# Editing a minibinder against a Fic-like C-terminal domain

The binder covers a surface formed by helices, a strand and a proline-rich loop, where charged side chains mingle with hydrophobic ones. It belongs to the target, a Methanofollis protein containing a Fic-like (filamentation induced by cAMP) C-terminal domain. All structures and outcomes here are computed, not measured.

Target: MYLAEPLTIDAARGATEQVTEQVTEQVRRFLLCLTSGPLGRQEAMHCPGLSHRPTFLYDYLQPAIRAGFAGMTRPDAPTSPTQKYRLTAKGRAVIAAEGEK

Starting binder, 80 residues: MKKPERKDYESADDFFFANIEYIKWLGKNEIRNLSEEEIRELWMNIVEFQPDDEELPPPKSVDELVEYAEMFEAYYLANQ

Backbone model:
Amino acid sequence: MYLAEPLTIDAARGATEQVTEQVTEQVRRFLLCLTSGPLGRQEAMHCPGLSHRPTFLYDYLQPAIRAGFAGMTRPDAPTSPTQKYRLTAKGRAVIAAEGEK
Amino acid sequence: MKKPERKDYESADDFFFANIEYIKWLGKNEIRNLSEEEIRELWMNIVEFQPDDEELPPPKSVDELVEYAEMFEAYYLANQ
């Protein structure tokens, strides 16, 4: 029955909402900052317009890393002064896809 | 005490302190059987609060994680 497809759409919609963890508006703003190259801790927070480090870490950076869109240039030394955050291939792809929409 | 989750705290600031207190609670109760992955996850919840002029290796134990949490909390409070 073709009308049953709306119920399947609700299930797909649920899966789509799971995918929204991949790119929120906040995460997108942060990822766009990384398109010009890796950013250090201060630059990574200030580029999206933030000055409150807990907000940056928990609402921007960690979601981006958890989704695989961003990563560290020095994952073996995350606290190094030379450590920076950069886009992953997955992050570049999701930004390009969202820009076309 | 349960591991803090961001959704359970209204402010990001409260969530930071909740993570600090959870780590301290682990040390106080001698809960040391965390995997390296679990230790790293907890550490990554506080790592951005490390003093800018410090270069600290990833913690390999709960005891080291507690030391870092106390240091990072003190630094954060001093720079508010």
């Amino acid at each position: 029955m073709y009308l049953a497809e709306p119920l399947t759409i609700d299930a797909a919609r649920g899966a789509t909402e799971q995918v929204t963890e991949q790119v929120t508006e906040q995460v997108r703003r942060f990822l766009l900052c990384l398109t010009s190259g890796p950013l250090g801790r201060q630059e990574a927070m200030h580029c999206p317009g933030l000055s409150h480090r807990p907000t940056f870490l928990y609402d921007y950076l960690q979601p981006a890393i958890r989704a695989g869109f961003a990563g560290m240039t020095r994952p073996d030394a995350p606290t190094s002064p030379t450590q920076k955050y950069r886009l992953t291939a997955k992050g570049r792809a999701v930004i390009a896809a969202e820009g076309e929409k | 005490m349960k591991k803090p989750e961001r959704k359970d705290y209204e402010s990001a600031d409260d969530f930071f302190f909740a993570n600090i207190e959870y780590i301290k609670w682990l040390g106080k109760n001698e809960i040391r059987n965390l995997s390296e992955e679990e230790i790293r996850e907890l550490w990554m919840n506080i790592v951005e609060f490390q003093p800018d002029d410090e270069e600290l290796p990833p913690p390999k134990s709960v005891d080291e994680l507690v030391e870092y949490a106390e240091m990072f909390e003190a630094y954060y409070l001093a720079n508010q």

Each mutant is built from and compared with the working design, the best so far. Edits always name binder residues.

## Asp13→Glu + Asn45→Gln + Glu48→Pro

Asp13 hydrogen-bonds to target His52, and Asn45 to target Tyr58 and Gln62. Glu48, in the binder's loop, forms salt bridges with target Arg41 and Arg53. Would you expect these edits to help engagement?

Prediction: No, they should hinder it. The mutant cannot be placed reliably. Longer side chains may misalign the hydrogen bonds, or proline may constrain the loop.

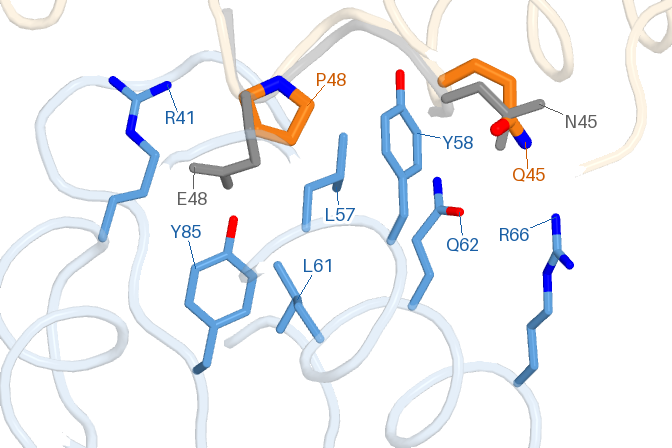
Glu48→Pro and Asn45→Gln near target Arg41, Tyr58 and Gln62, with old side chains gray, new ones orange and target residues blue. Throughout, dashed lines are the polar contacts of just the one model drawn; the discussion ignores those that don't recur across predictions.

## Leu56→Tyr

The backbone of loop residue Leu56 hydrogen-bonds to target Thr79. Is binding diminished in this mutant?

Prediction: Yes, diminished. Tyrosine keeps that bond and rests against Thr79, and binder Glu48 gains a backbone bond to target Arg53. However, binder Asp52 loses its salt bridge to target Arg41, which may outweigh those gains.

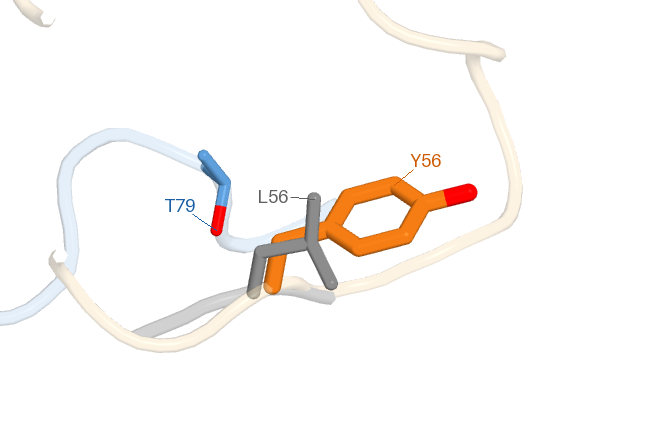
Leu56→Tyr beside target Thr79.

## Arg6→Asn + Glu48→Gly + Gln50→Ala

Arg6 pairs with target Asp59, Glu48 with target Arg41 and Arg53, and Gln50 hydrogen-bonds to target Arg41 and Thr79. What happens to complex formation?

Prediction: It is strongly disfavoured. No dependable binding arrangement emerges. Stripping polar side chains from separate parts of the interface may be too much at once, though no single edit can be blamed.

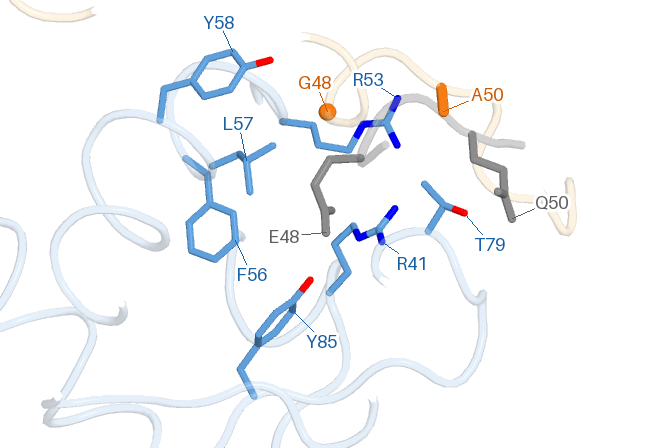
Glu48→Gly and Gln50→Ala near target Arg41, Arg53 and Thr79.

## Phe15→Arg + Asp52→Gln

Phe15, in the first helix, lies against target Tyr58. Asp52 forms a salt bridge with target Arg41 and a hydrogen bond with target Gln42. Is this mutant an upgrade?

Prediction: No, a large downgrade. Its position on the target becomes uncertain. A charged arginine may be a poor substitute for hydrophobic contact with Tyr58, although the loop edit could contribute.

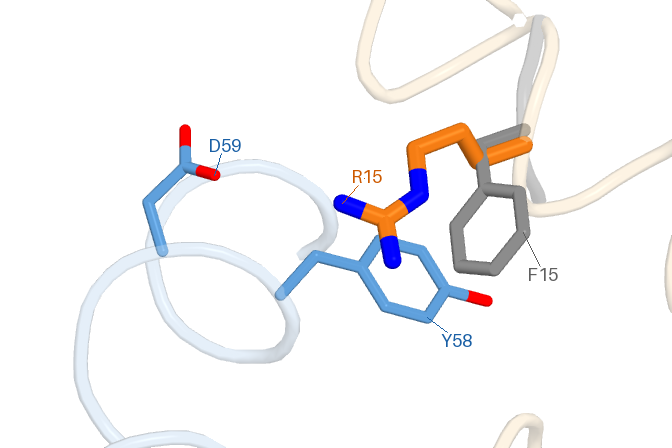
Phe15→Arg near target Tyr58 and Asp59.

## Glu48→Gly + Asp52→Ser

Both acidic loop residues pair with target Arg41, and Glu48 also contacts target Arg53, Leu57, Leu61 and Tyr85. Is the effect on affinity positive, negative or null?

Prediction: Positive, and this becomes the working design. Gly48 only grazes target Arg53, and Ser52 target Pro81. Meanwhile, binder Glu55 gains a salt bridge to target Arg74 and contact with target Ala77. Smaller residues may let the loop settle more comfortably, so even extensive contacts can be dispensable.

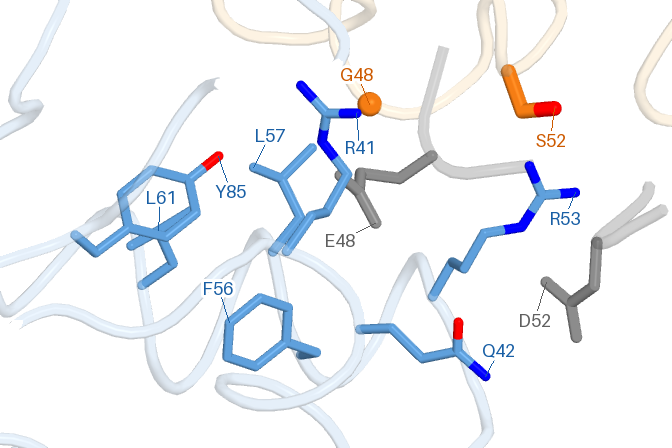
Glu48→Gly and Asp52→Ser near target Arg41, Gln42 and Arg53.

## Arg6→Gly + Tyr75→Met

Arg6 forms a salt bridge with target Asp59, while Tyr75, in the third helix, just brushes target Arg53. Could these edits cost the binder some grip?

Prediction: Yes, the grip loosens greatly. The complex cannot be modelled with confidence. Both mutants lacking Arg6 fare badly, suggesting that its charge pair matters, though neither isolates it.

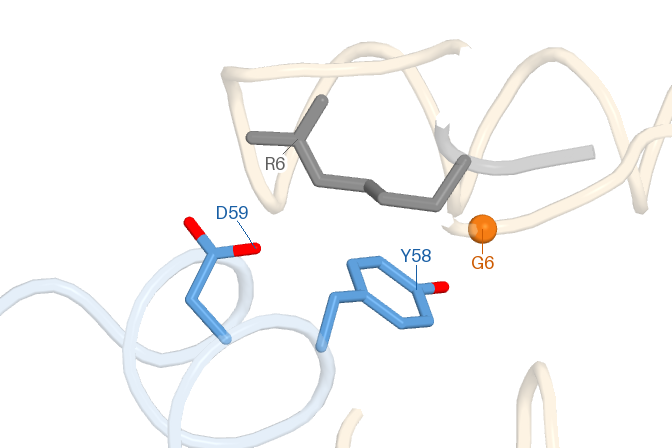
Arg6→Gly near target Tyr58 and Asp59, with the mutant laid onto the earlier design's pose.

## Asp13→Tyr + Glu55→Asp + Tyr76→Arg

Asp13 hydrogen-bonds to target His52, Glu55 pairs with target Arg74, and Tyr76 leans on target Arg53 and Pro54. Should these edits help the binder engage?

Prediction: No, they should hinder it severely. No trustworthy placement results. Tyrosine may crowd His52, the shorter aspartate may fall short of Arg74, and arginine puts positive charge beside Arg53.

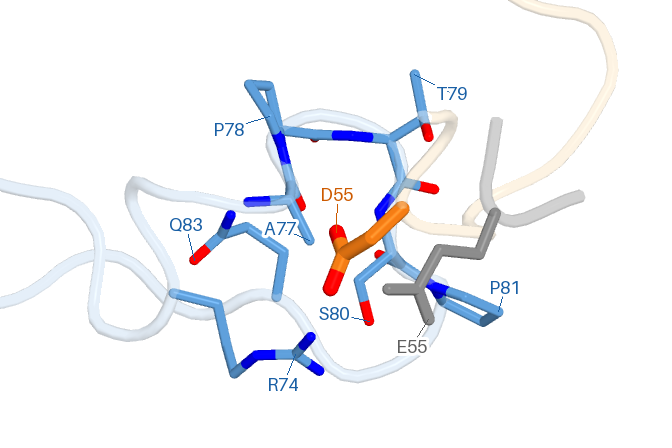
Glu55→Asp near target Arg74, Ala77 and Ser80, with the mutant laid onto the earlier design's pose.

## Glu55→Arg

Besides its salt bridge to target Arg74, Glu55 contacts target Ala77 and Ser80. Does this edit diminish binding?

Prediction: Yes, greatly. The binder has no well-defined position on the target. This edit stands alone, so the loss belongs to it. A long, positive side chain probably suits neither the nearby Arg74 nor the space along the target's loop.

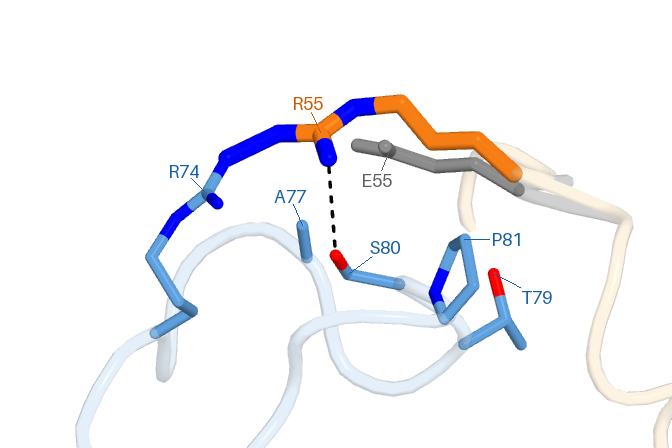
Glu55→Arg near target Arg74, Ala77 and Ser80.

## Ala12→Asn + Asp13→Asn + Glu41→Asp

Ala12 nestles against target Pro54 and Thr55, and Asp13 bonds to target His52. Glu41, in the second helix, skims target Arg66. How does complex formation respond?

Prediction: It is heavily disfavoured. The modelled placement is unreliable. Asparagine may be too large and polar for alanine's niche, and neutralising Asp13 may weaken its bond to the histidine.

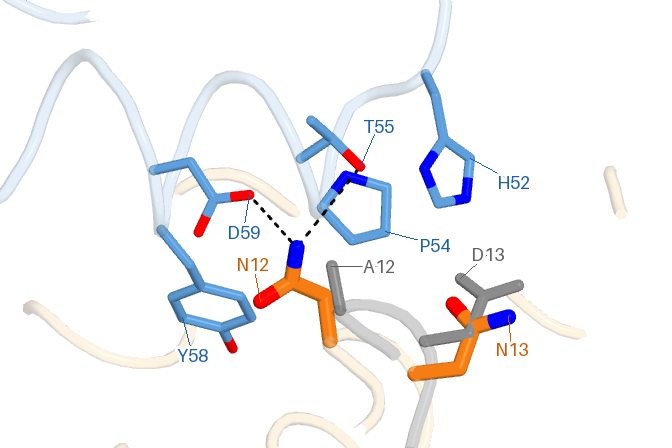
Ala12→Asn and Asp13→Asn near target His52, Pro54 and Thr55.

## Val47→Ala + Glu54→Ile

In the binder's loop, Val47 sits against target Pro78 and Thr79, while Glu54 grazes target Thr79 and Pro81. Is this an upgrade?

Prediction: No, a steep downgrade. Ala47 makes only faint contact with target Arg41, Pro78 and Thr79, and Ile54 is as peripheral as the glutamate was. Losing valine's hydrophobic bulk is the likelier cause.

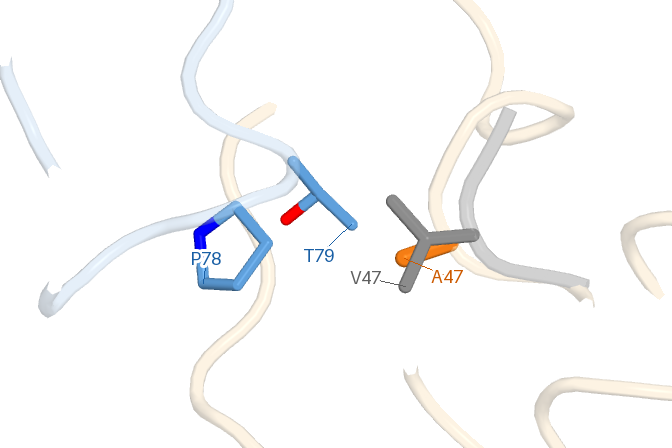
Val47→Ala beside target Pro78 and Thr79.

## Asp13→Glu + Trp43→Phe + Leu56→Tyr

Asp13 bonds to target His52. Trp43, in the second helix, covers target Thr79, which also bonds to the Leu56 backbone. Is the affinity change positive, negative or null?

Prediction: Strongly negative. No convincing complex forms in the model. The smaller ring may cover Thr79 less well, or the longer acid may sit badly against His52.

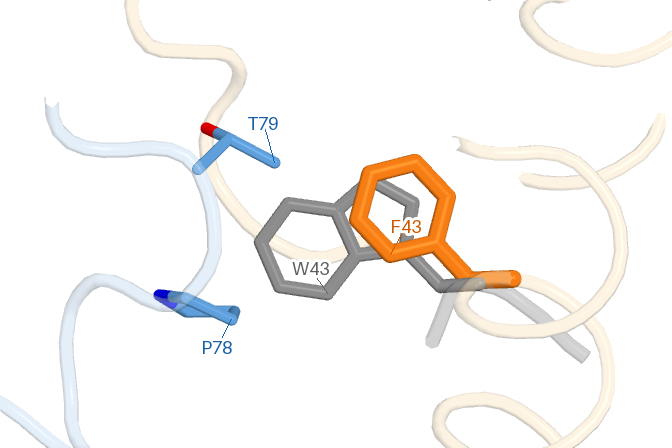
Trp43→Phe beside target Pro78 and Thr79.

## Phe15→Met + Phe16→Val + Tyr76→Ser

Both phenylalanines press against target Tyr58, and Tyr76 against target Arg53 and Pro54. Could the binder lose some of its hold?

Prediction: Yes, it loses a great deal. Its docking becomes uncertain. Removing these rings together probably leaves the target's hydrophobic patch poorly covered, though each ring's share is unknown.

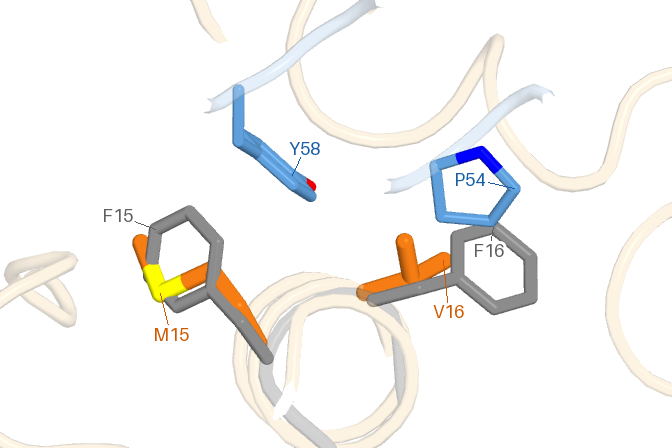
Phe16→Val and Phe15→Met near target Pro54 and Tyr58.

## Glu54→His

Glu54 makes only glancing contact with target Thr79 and Pro81. Would you expect histidine to help engagement?

Prediction: No, engagement seems essentially unaffected, and the working design stays. Histidine makes the same glancing contacts, suggesting that this position needs no negative charge.

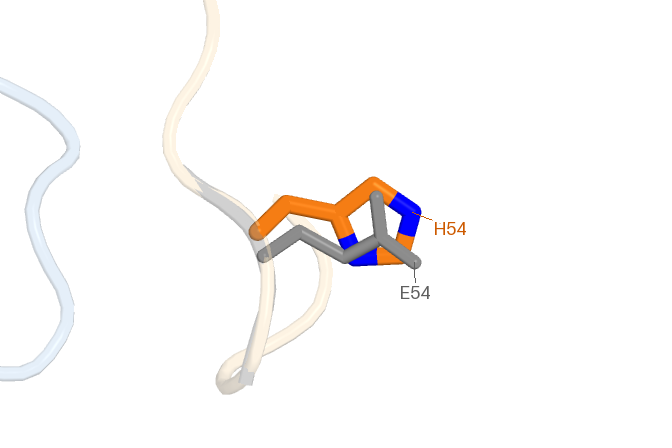
Glu54→His, with no target residue close enough to be drawn.

## Glu41→Tyr + Phe49→Asp + Glu54→Leu

Glu41 and Glu54 lie at the margins, near target Arg66 and Pro81 respectively. Phe49 reaches from the loop to target Arg53, Pro54, Leu57 and Tyr58. Is binding diminished?

Prediction: Yes, sharply. The mutant finds no reliable seat. Phe49→Asp is the main suspect, because it puts a short, charged group against a largely hydrophobic surface.

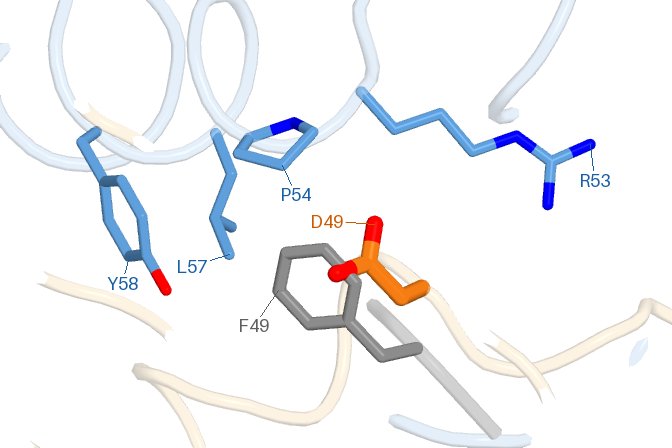
Phe49→Asp near target Arg53, Pro54, Leu57 and Tyr58.

## Leu56→Tyr, alongside Gly48 and Ser52

Leu56 still bonds to target Thr79 through its backbone. What does tyrosine do to complex formation in this setting?

Prediction: Complex formation is favoured, and Tyr56 joins the working design. It keeps the backbone bond and lays its side chain against Thr79, while binder Glu55 loses contact with target Ala77. The same edit hurt the starting design, perhaps because there was then an Asp52 salt bridge to lose. An edit's value depends on its neighbours.

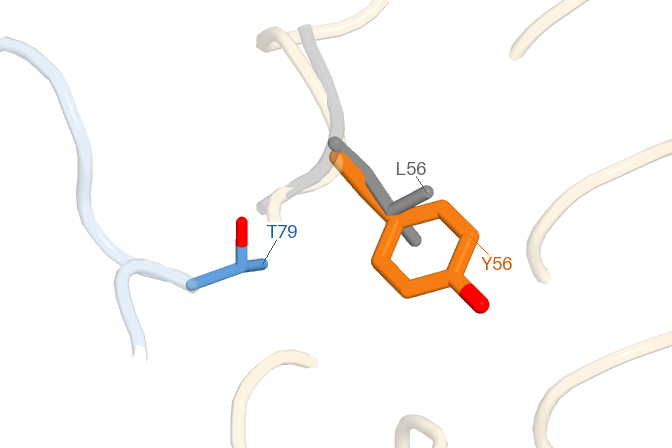
Leu56→Tyr next to target Thr79.

## Phe15→Leu + Asp53→Thr + Glu54→Ile

Phe15 rests on target Tyr58, while Asp53 and Glu54 lightly brush the target's loop around Pro81. Is this mutant an upgrade?

Prediction: Yes, an upgrade, and all three edits enter the working design. Leu15 still meets Tyr58, and the loop positions remain marginal. Binder Phe16 gains contact with target Pro54, and binder Asn19 hydrogen-bonds to Tyr58. Leucine may let the first helix fit more closely, but the credit cannot be divided.

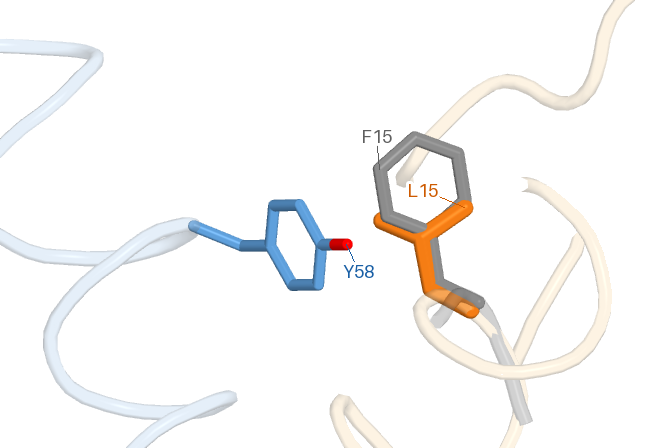
Phe15→Leu beside target Tyr58.

## Phe49→Gln

Phe49 now lies against target Arg53, Pro54 and Leu57. Is this edit's effect on affinity positive, negative or null?

Prediction: Negative. Glutamine hydrogen-bonds to Arg53 and still touches Pro54, but loses Leu57. Elsewhere, binder Asp13, Met44 and Tyr76 lose packing against target His52, Met72 and Arg53 respectively. A new hydrogen bond apparently cannot replace the ring's hydrophobic fit.

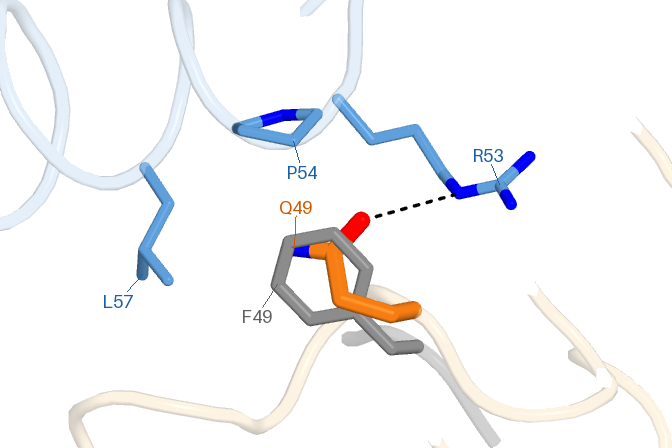
Phe49→Gln near target Arg53, Pro54 and Leu57.

## Asp13→Thr + Phe49→Asp + Glu55→Asn

Asp13 bonds to and rests against target His52, Phe49 covers target Arg53, Pro54 and Leu57, and Glu55 touches target Ser80. Could the grip suffer?

Prediction: Yes, it loosens markedly. Thr13 keeps the hydrogen bond, and Asn55 adds bonds to target Thr79 and Ser80, but Asp49 contacts only Arg53. Binder Met44, Val47 and Gln50 lose packing against target Met72, Pro78 and Thr79 respectively. Again, lost packing seems to outweigh added hydrogen bonds.

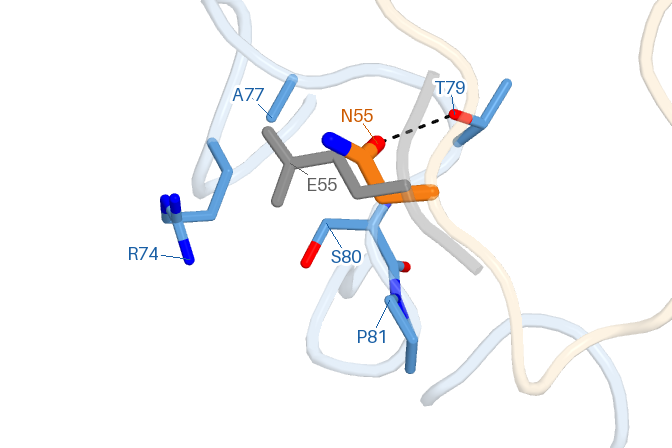
Glu55→Asn near target Thr79 and Ser80.

## Leu15→Trp + Phe49→Tyr

Leu15 meets target Tyr58, and Phe49 meets target Arg53, Pro54 and Leu57. Should these edits help engagement?

Prediction: No, they should hinder it badly. The binder cannot be positioned with confidence. Tryptophan may be too bulky, or tyrosine's hydroxyl may be unwelcome near Leu57.

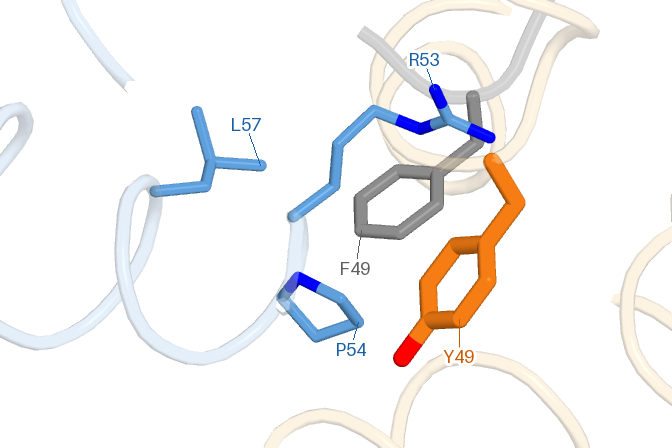
Phe49→Tyr near target Arg53, Pro54 and Leu57.

## The overall best design

The best design carries Phe15→Leu + Glu48→Gly + Asp52→Ser + Asp53→Thr + Glu54→Ile + Leu56→Tyr. It is predicted to bind far better than the start, with a confidently modelled interface.

Final binder: MKKPERKDYESADDLFFANIEYIKWLGKNEIRNLSEEEIRELWMNIVGFQPSTIEYPPPKSVDELVEYAEMFEAYYLANQ

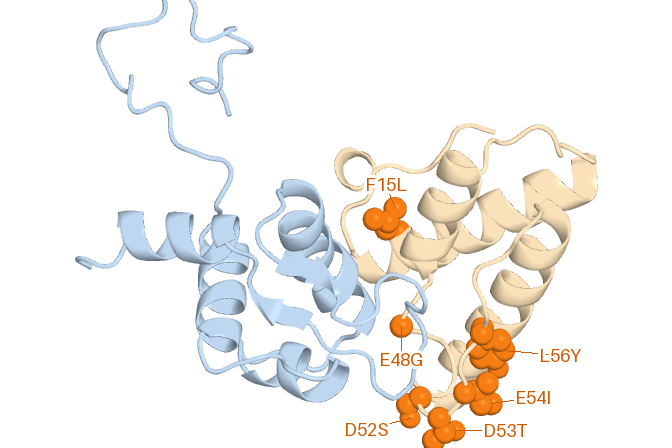
The whole final complex, with the target pale blue, the binder pale orange and side chains that differ from the start as orange spheres.

## What this target wants

The predictions favour hydrophobic cover over target Pro54, Leu57 and Tyr58. The binder supplies it with phenylalanine at 49 and 16, a small alanine at 12, leucine at 15 and tyrosine at 76. On the target's loop, Pro78 and Thr79 are well served by binder Trp43 and Val47, and by Tyr56 once Gly48 and Ser52 are present.

Around these patches, the favoured designs keep binder Arg6 paired with target Asp59, Asp13 bonded to target His52, and Asn45 bonded to target Tyr58 and Gln62, although these positions were only edited alongside others. Salt bridges to target Arg41 appear dispensable, and binder position 54 seems tolerant.

The predictions argue against polar replacements for binder Phe49, arginine at binder position 55 and, less certainly, shrinking Val47 or placing arginine or tryptophan at 15. Above all, they favour keeping close hydrophobic packing over trading it for extra hydrogen bonds.